Editing a minibinder against ribosomal protein bS6

The target is small ribosomal subunit protein bS6 from Salinispora arenicola: MRHYEIMVILDSSLEERTVAPSLDTYLNVIRTAGGSVEKTDVWGRRRLAYEIDKKTEGIYAVIDLQATPAAVAELERQLRLNESVLRTKVIRPEVR

The starting binder is a three-helix miniprotein of 64 residues: SAEVERLVREAKRTFAAHRASTDPGLKRGYRRRLRRLYRQIRRLSTDRLQVVDVAFMLQEAERQ

The two are predicted to dock like this:
């Protein structure tokens, strides 16, 4: 198990208060593989740093995980199937 | 801090240059510079949003 951060940009047409519950459903991929969700942080609707799919806004969320690489890859794959998920990015904290 | 904000501005300029370029050699150079800037910003910044924005810029540059 390693610490991962997954950053997610979601369609701004979503209601902000539904984002964390919707993400939590996906996070069962992590829990079923024996990992844990340390934090789900929804930052709300924000102007994007650059245009994505012709959109200038998105909802940002950052999730801190303890997981295997395989479980994180499956989580990212499932998230990217959702049309409301514009982008995902997985980061492992730098140890040096 | 002023150093981190300078680095973020440089990252934004580098990303824009990458997007404007059609030369594979220049694009590789811009990606390399953006990757270096991202690592510096991640190490120095106390603003998680700055880090996230630059991380997505780097990801987009790597897709192209």
């Amino acid at each position: 198990m390693r610490h991962y951060e997954i950053m997610v940009i979601l369609d701004s047409s979503l209601e902000e208060r539904t984002v964390a519950p919707s993400l939590d459903t996906y996070l069962n991929v992590i829990r079923t593989a024996g990992g844990s969700v340390e934090k789900t942080d929804v930052w709300g609707r924000r102007r994007l740093a650059y245009e994505i799919d012709k959109k200038t806004e998105g909802i940002y969320a950052v999730i801190d995980l303890q997981a295997t690489p395989a479980a994180v890859a499956e989580l990212e794959r499932q998230l990217r199937l959702n049309e409301s998920v514009l982008r995902t990015k997985v980061i492992r904290p730098e140890v040096r | 801090s002023a150093e981190v904000e300078r680095l973020v501005r440089e990252a934004k300029r580098t990303f824009a240059a990458h997007r404007a370029s059609t030369d594979p050699g220049l694009k590789r150079g811009y990606r390399r510079r953006l990757r270096r800037l991202y690592r510096q910003i991640r190490r120095l910044s106390t603003d998680r949003l700055q880090v996230v924005d630059v991380a997505f810029m780097l990801q987009e540059a790597e897709r192209q």

The site lies across the target's beta strands and neighboring loops, where Met7, Ile9, Trp43, Tyr50, Tyr60 and Ile91 offer nonpolar surface among charged residues such as Glu5, Asp64 and Arg87. The binder covers it mainly with its third helix. All structures and binding outcomes here are computational estimates, and none has been measured. Each candidate is made from the best design so far, called the template.

The first candidate has arginine in place of Lys12, and predicted binding is unchanged. The lysine, in the binder's first helix, has no lasting contact with the target. Arginine keeps the positive charge and only grazes the target's Ala49, so the template stays as it is.

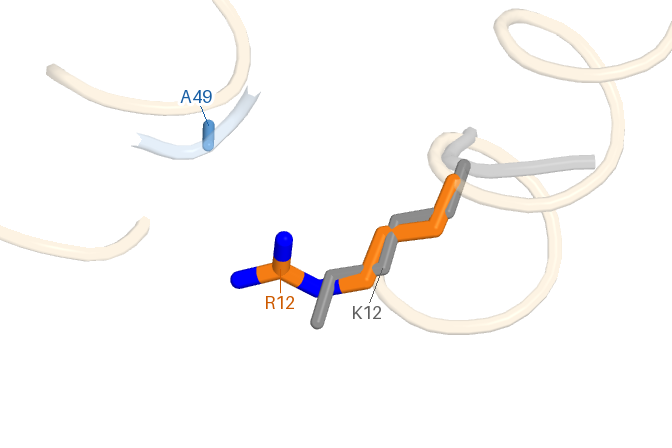
Arginine (orange) in place of the binder's Lys12 (gray), with the target's Ala49 in blue. Dashes in these pictures mark polar contacts in a single prediction; the text goes by what most predictions agree on, which may be fewer bonds.

Next come tryptophan in place of Val52, glutamate in place of Asp53 and asparagine in place of Gln64. This candidate scores below the template. In the third helix, Val52 rests on the target's Met7, Trp43 and Tyr60. Tryptophan keeps Met7, trades the others for the target's Ile6, Lys89 and Ile91, and hydrogen-bonds to its Glu5. Meanwhile, the longer glutamate loses the hydrogen bond that Asp53 makes to the target's Tyr60. Either edit could be responsible, while position 64 stays clear of the interface.

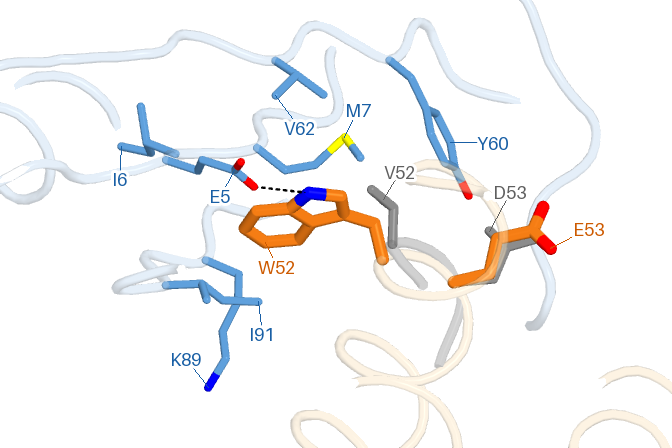
Tryptophan and glutamate in place of Val52 and Asp53, with target residues including Glu5, Met7 and Tyr60.

With glutamate in place of Arg42, arginine in place of Leu49 and glutamate in place of Asp53, predicted binding is reduced. Position 42 largely lets go of the target's Ile91. Leu49 lies against the target's Trp43, Arg46 and Tyr60, and its replacement brings a positive charge close to that same Arg46, which probably repels it. The hydrogen bond from position 53 disappears again, so all three edits are suspects.

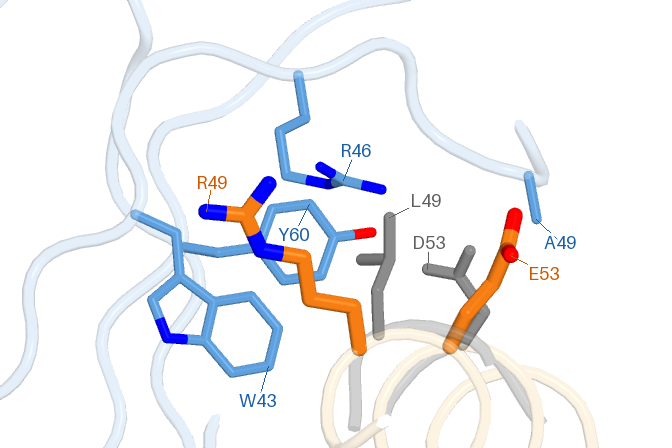
Arginine and glutamate in place of Leu49 and Asp53, beside the target's Trp43, Arg46, Ala49 and Tyr60.

A candidate with isoleucine in place of Val8, leucine in place of Ile41 and tyrosine in place of Val52 scores level with the template and is not kept. Of these, only position 52 touches the target. Much like tryptophan, tyrosine hydrogen-bonds to the target's Glu5 and lies against its Met7, Lys89 and Ile91. There appears to be room for a ring here, though this combination gains nothing from it.

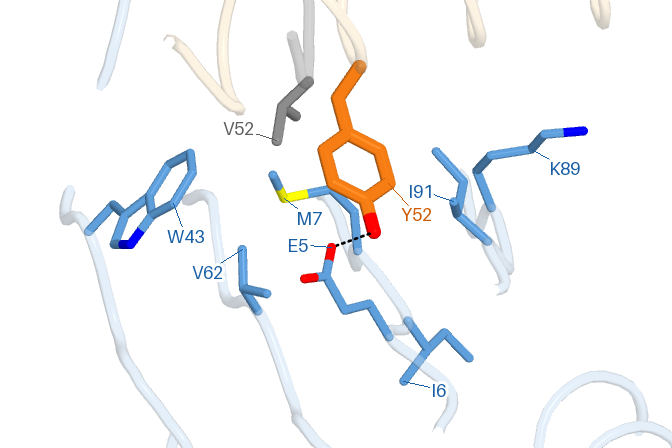
Tyrosine in place of Val52, with target residues including Glu5, Met7, Lys89 and Ile91.

Tryptophan in place of Phe15, on its own, is predicted to destabilize the complex. The phenylalanine reaches from the first helix to the target's Tyr50. The edited binder cannot be placed reliably in the model, so its contacts are unknown, though the larger ring may simply fit less well.

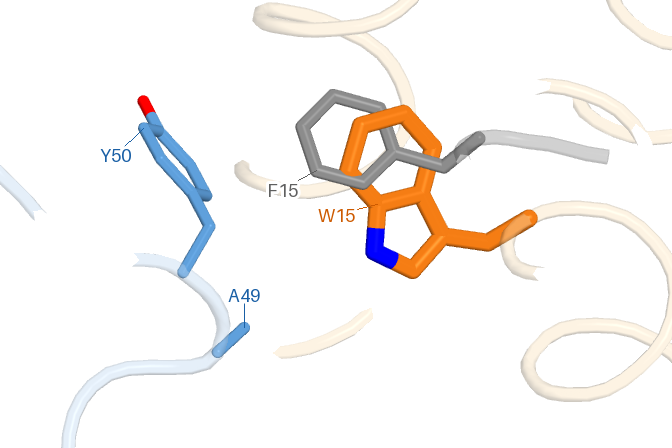
Tryptophan in place of Phe15, with the target's Ala49 and Tyr50.

Tryptophan in place of Phe15 returns alongside glutamine in place of His18 and glutamate in place of Gln50, and the candidate is predicted to bind more weakly than the template. This time tryptophan does settle against the target's Tyr50, while the other two positions make no stable contact before or after. The contacts do not explain the loss, but both results point toward keeping phenylalanine.

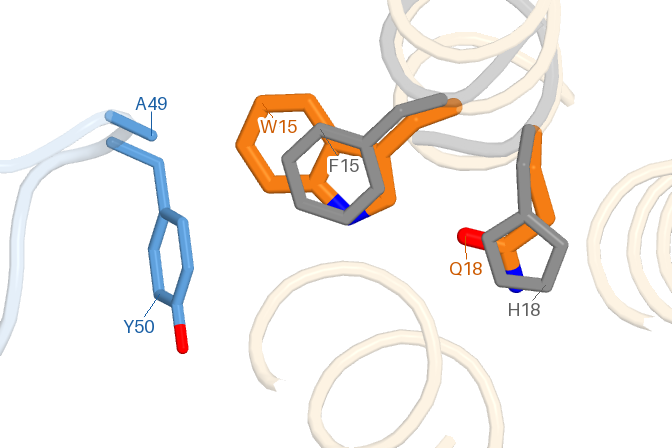
Tryptophan and glutamine in place of Phe15 and His18, with the target's Ala49 and Tyr50.

Glutamine in place of Arg19 leaves predicted binding about where it was. This first-helix arginine only brushes the target's Tyr50 and Glu51, and glutamine gives up that marginal contact at no evident cost. The template keeps Arg19.

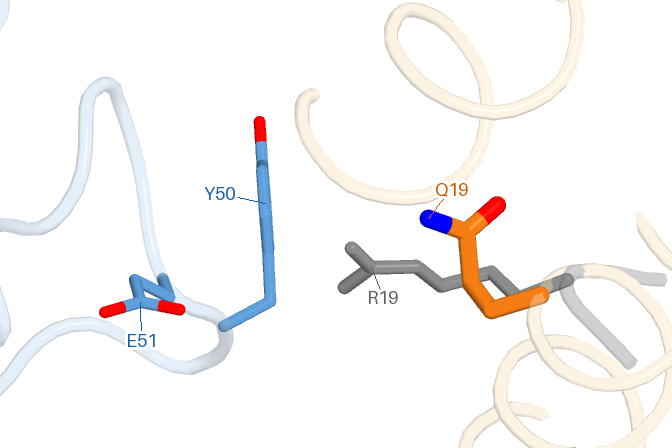
Glutamine in place of Arg19, near the target's Tyr50 and Glu51.

With tyrosine in place of Glu62, the candidate scores on a par with the template and is set aside. Although position 62 belongs to the third helix, neither side chain engages the target. A salt bridge appears elsewhere, between the binder's Arg48 and the target's Asp41, without apparent benefit.

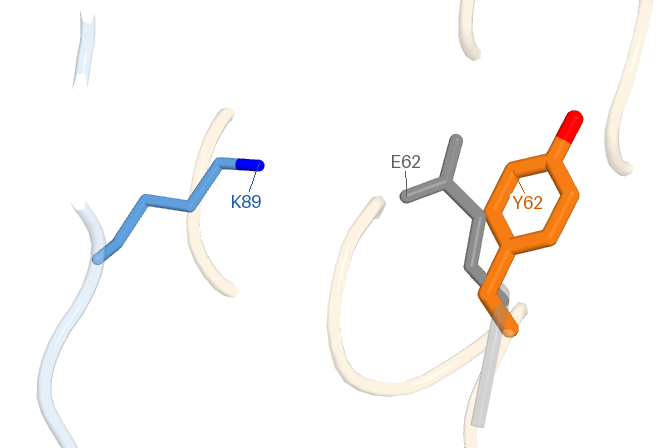
Tyrosine in place of Glu62, with the target's Lys89.

Glutamine in place of Arg48, glutamate in place of Phe56 and lysine in place of Met57 together score far below the template. Arg48 normally forms salt bridges with the target's Glu5 and Asp64. Phe56 nestles among the target's Met7, Ile9, Tyr50, Arg87, Thr88 and Lys89, and Met57 leans on the same Tyr50. No trustworthy arrangement emerges for the edited complex. Removing a paired charge while putting charges into nonpolar contacts is a likely cause, although the blame cannot be divided.

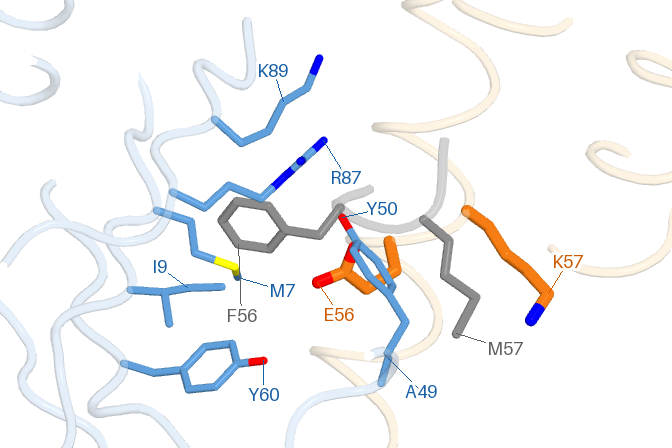
Glutamate and lysine in place of Phe56 and Met57, with target residues including Met7, Ile9 and Tyr50.

Alanine in place of Val54 improves predicted binding, and this candidate becomes the template. Neither residue has a steady contact with the target, so the interface offers no direct explanation. Alanine generally suits a helix better than beta-branched valine does, and it may steady the third helix or help it fit against the rest of the binder.

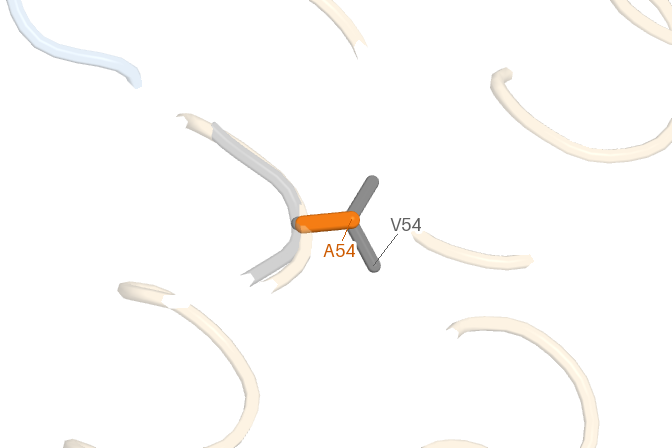
Alanine in place of Val54, with no target residue close enough to show.

The next candidate carries arginine in place of Lys12, asparagine in place of Arg32 and arginine in place of Leu44. Predicted binding is unchanged, and none of these edits is carried forward. Arg12 again skims the target's Ala49, while positions 32 and 44, in the second helix, remain out of contact.

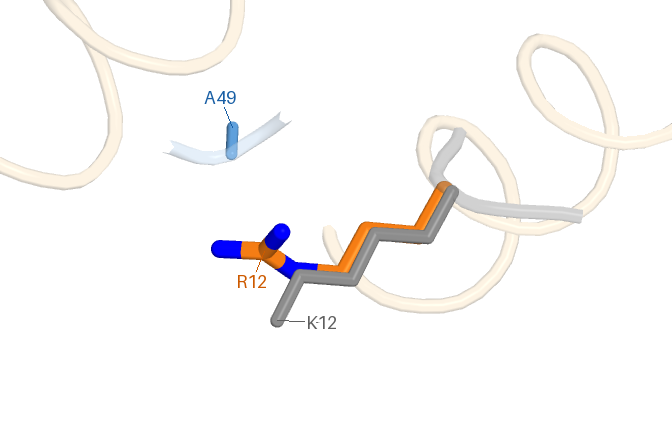
Arginine in place of Lys12, beside the target's Ala49.

Combining arginine in place of Lys12, tryptophan in place of Arg39 and phenylalanine in place of Val52 is predicted to stabilize the complex, and all three enter the template. Where Arg39 had no regular partner, tryptophan reaches from the second helix to Val95 and Arg96 in the target's tail. Phe52 leaves the target's Trp43 and Tyr60 and spreads over its Glu5, Met7, Lys89 and Ile91.

Since Arg12 alone made no difference earlier, the rings are the likelier contributors. Phenylalanine covers much the same patch as tyrosine and tryptophan without a polar group to accommodate, but each came with different companion edits, so the comparison is only suggestive.

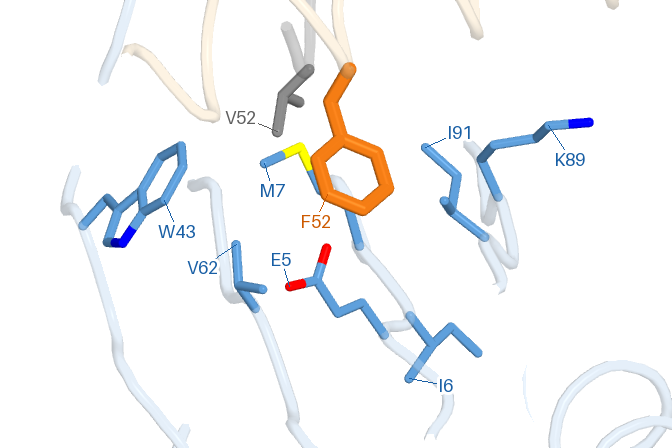
Phenylalanine in place of Val52, with target residues including Glu5, Met7, Lys89 and Ile91.

With glutamate in place of Ala20, asparagine in place of Trp39 and isoleucine in place of Leu49, the binder is predicted to bind more weakly. The small, polar asparagine loses the ring's contact with the target's Val95 and Arg96. Isoleucine stays on the target's Trp43 but exchanges its Tyr60 for Arg46, and position 20 is off the interface. This fits a useful role for Trp39, though the altered branching at position 49 could also matter.

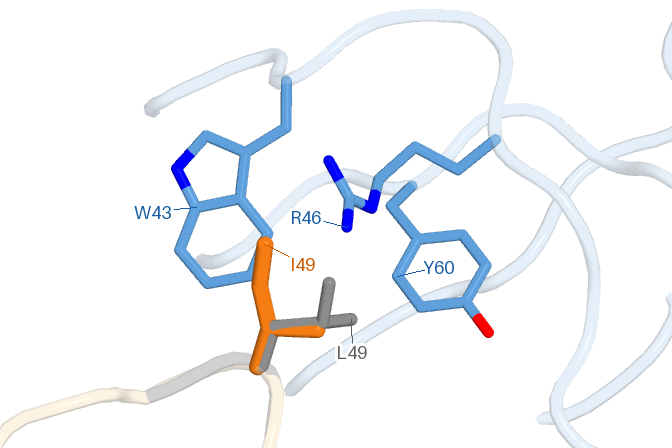
Isoleucine in place of Leu49, with the target's Trp43, Arg46 and Tyr60.

Valine in place of Thr14, asparagine in place of Asp47 and tyrosine in place of Glu62 score slightly above the template and are carried forward. They sit in the first helix, the loop before the third helix and the third helix itself. None has a consistent target contact before or after, which leaves the small gain unexplained.

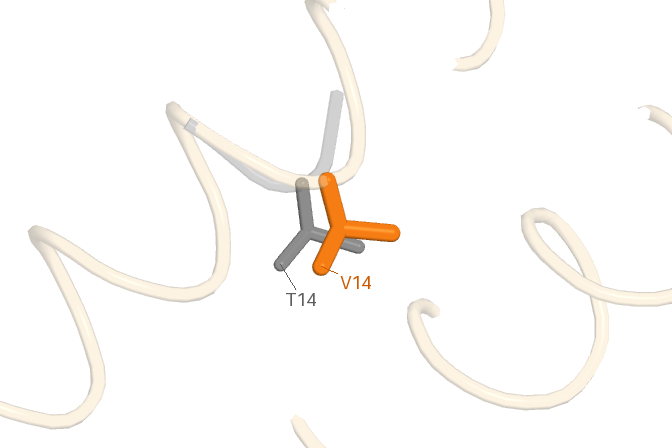
Valine in place of Thr14, with no target residue near enough to draw.

Arginine in place of Trp39, valine in place of Phe52 and valine in place of Ala54 greatly reduce predicted binding. These edits restore the starting residues. Position 39 releases the target's Val95, and position 52 withdraws from the target's Glu5, Ile6, Lys89 and Ile91 to its original patch. The binder's Arg42 also loses the hydrogen bonds it makes in the template to the backbone of the target's Arg92 and Val95. The result supports the earlier gains as a group.

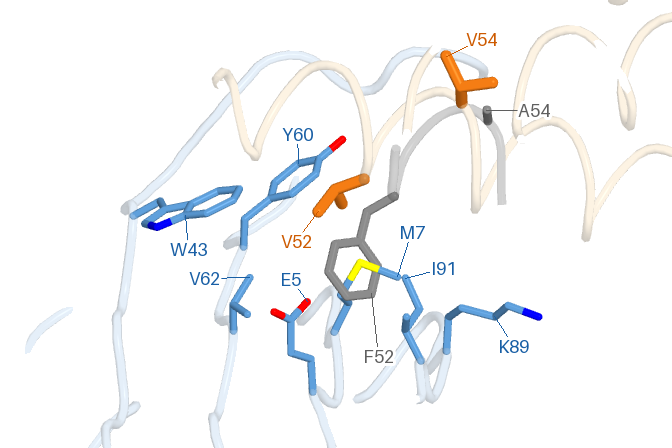
Valines in place of Phe52 and Ala54, with target residues including Met7, Trp43, Tyr60 and Ile91.

A candidate with phenylalanine in place of Trp39, tyrosine in place of Arg48 and tyrosine in place of Arg63 scores far below the template. The smaller ring at position 39 no longer holds the target's Val95. Tyr48 hydrogen-bonds to the target's Glu5, but a neutral side chain cannot replace arginine's salt bridges, and the binder's Phe52 slips off the target's Glu5, Lys89 and Ile91. Tyr63 removes a positive charge near the target's Arg87 and hydrogen-bonds to its Arg80, but any benefit seems to be outweighed.

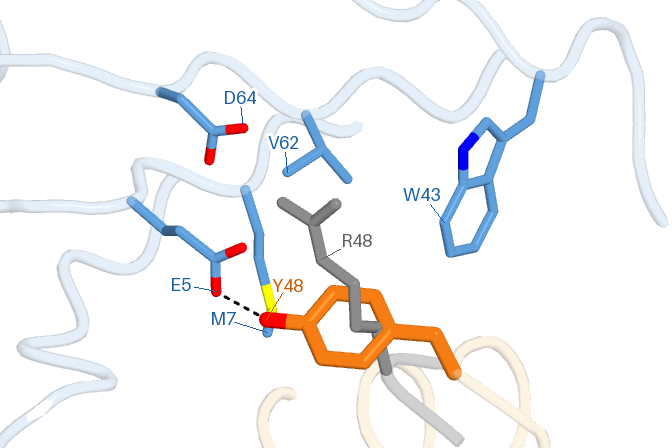
Tyrosine in place of Arg48, with the target's Glu5, Met7, Trp43, Val62 and Asp64.

Given alanine in place of Ser21, tyrosine in place of Arg42 and glutamate in place of Asp53, the binder is predicted to bind much more weakly. Position 21 sits in a loop out of contact. Tyr42 lies against the target's Ile91 and Glu94 and still hydrogen-bonds to the tail's backbone, but the binder's Trp39 loses the target's Val95. Glu53 again lacks the hydrogen bond to the target's Tyr60. Every candidate carrying it scores below its template, which suggests that the extra length is unwelcome, although this edit is never tested alone.

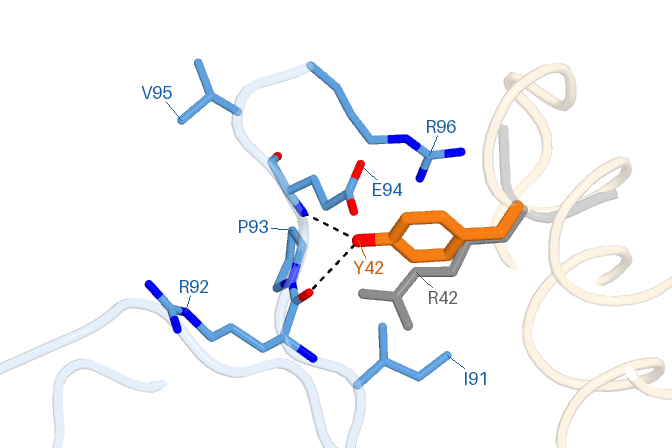
Tyrosine in place of Arg42, beside target residues Ile91 through Arg96.

The best design is therefore the template carrying Arg12, Val14, Trp39, Asn47, Phe52, Ala54 and Tyr62. It scores far above the starting binder, and its interface is predicted with moderate confidence.

Its sequence is: SAEVERLVREARRVFAAHRASTDPGLKRGYRRRLRRLYWQIRRLSTNRLQVFDAAFMLQEAYRQ

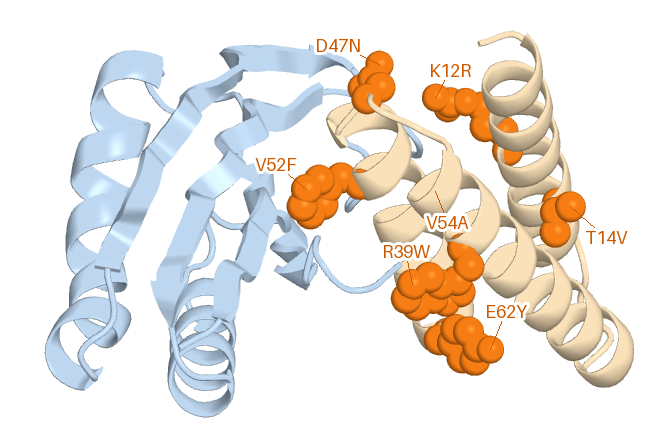
The final complex, with the target in pale blue, the binder in pale orange and side chains that differ from the start as orange spheres.

Against this target, the predictions favor a helix that lays nonpolar side chains across the strands. The binder's Phe52 and Phe56 form the center around the target's Met7, Leu49 covers the target's Trp43 and Tyr60, and Phe15 and Met57 meet the target's Tyr50. Polar partners surround this center: the binder's Arg48 pairs with the target's Glu5 and Asp64, its short Asp53 with the target's Tyr60, and its Glu60, never edited, with the target's Arg87. From the second helix, a large ring at position 39 and a hydrogen-bonding arginine at 42 hold the target's tail.

The predictions also favor alanine over valine at binder position 54, the only gain traced to a single edit. They argue against tryptophan at 15 and, less directly because the edits came in groups, against charges at 49, 56 and 57, a neutral residue at 48 and a longer acid at 53.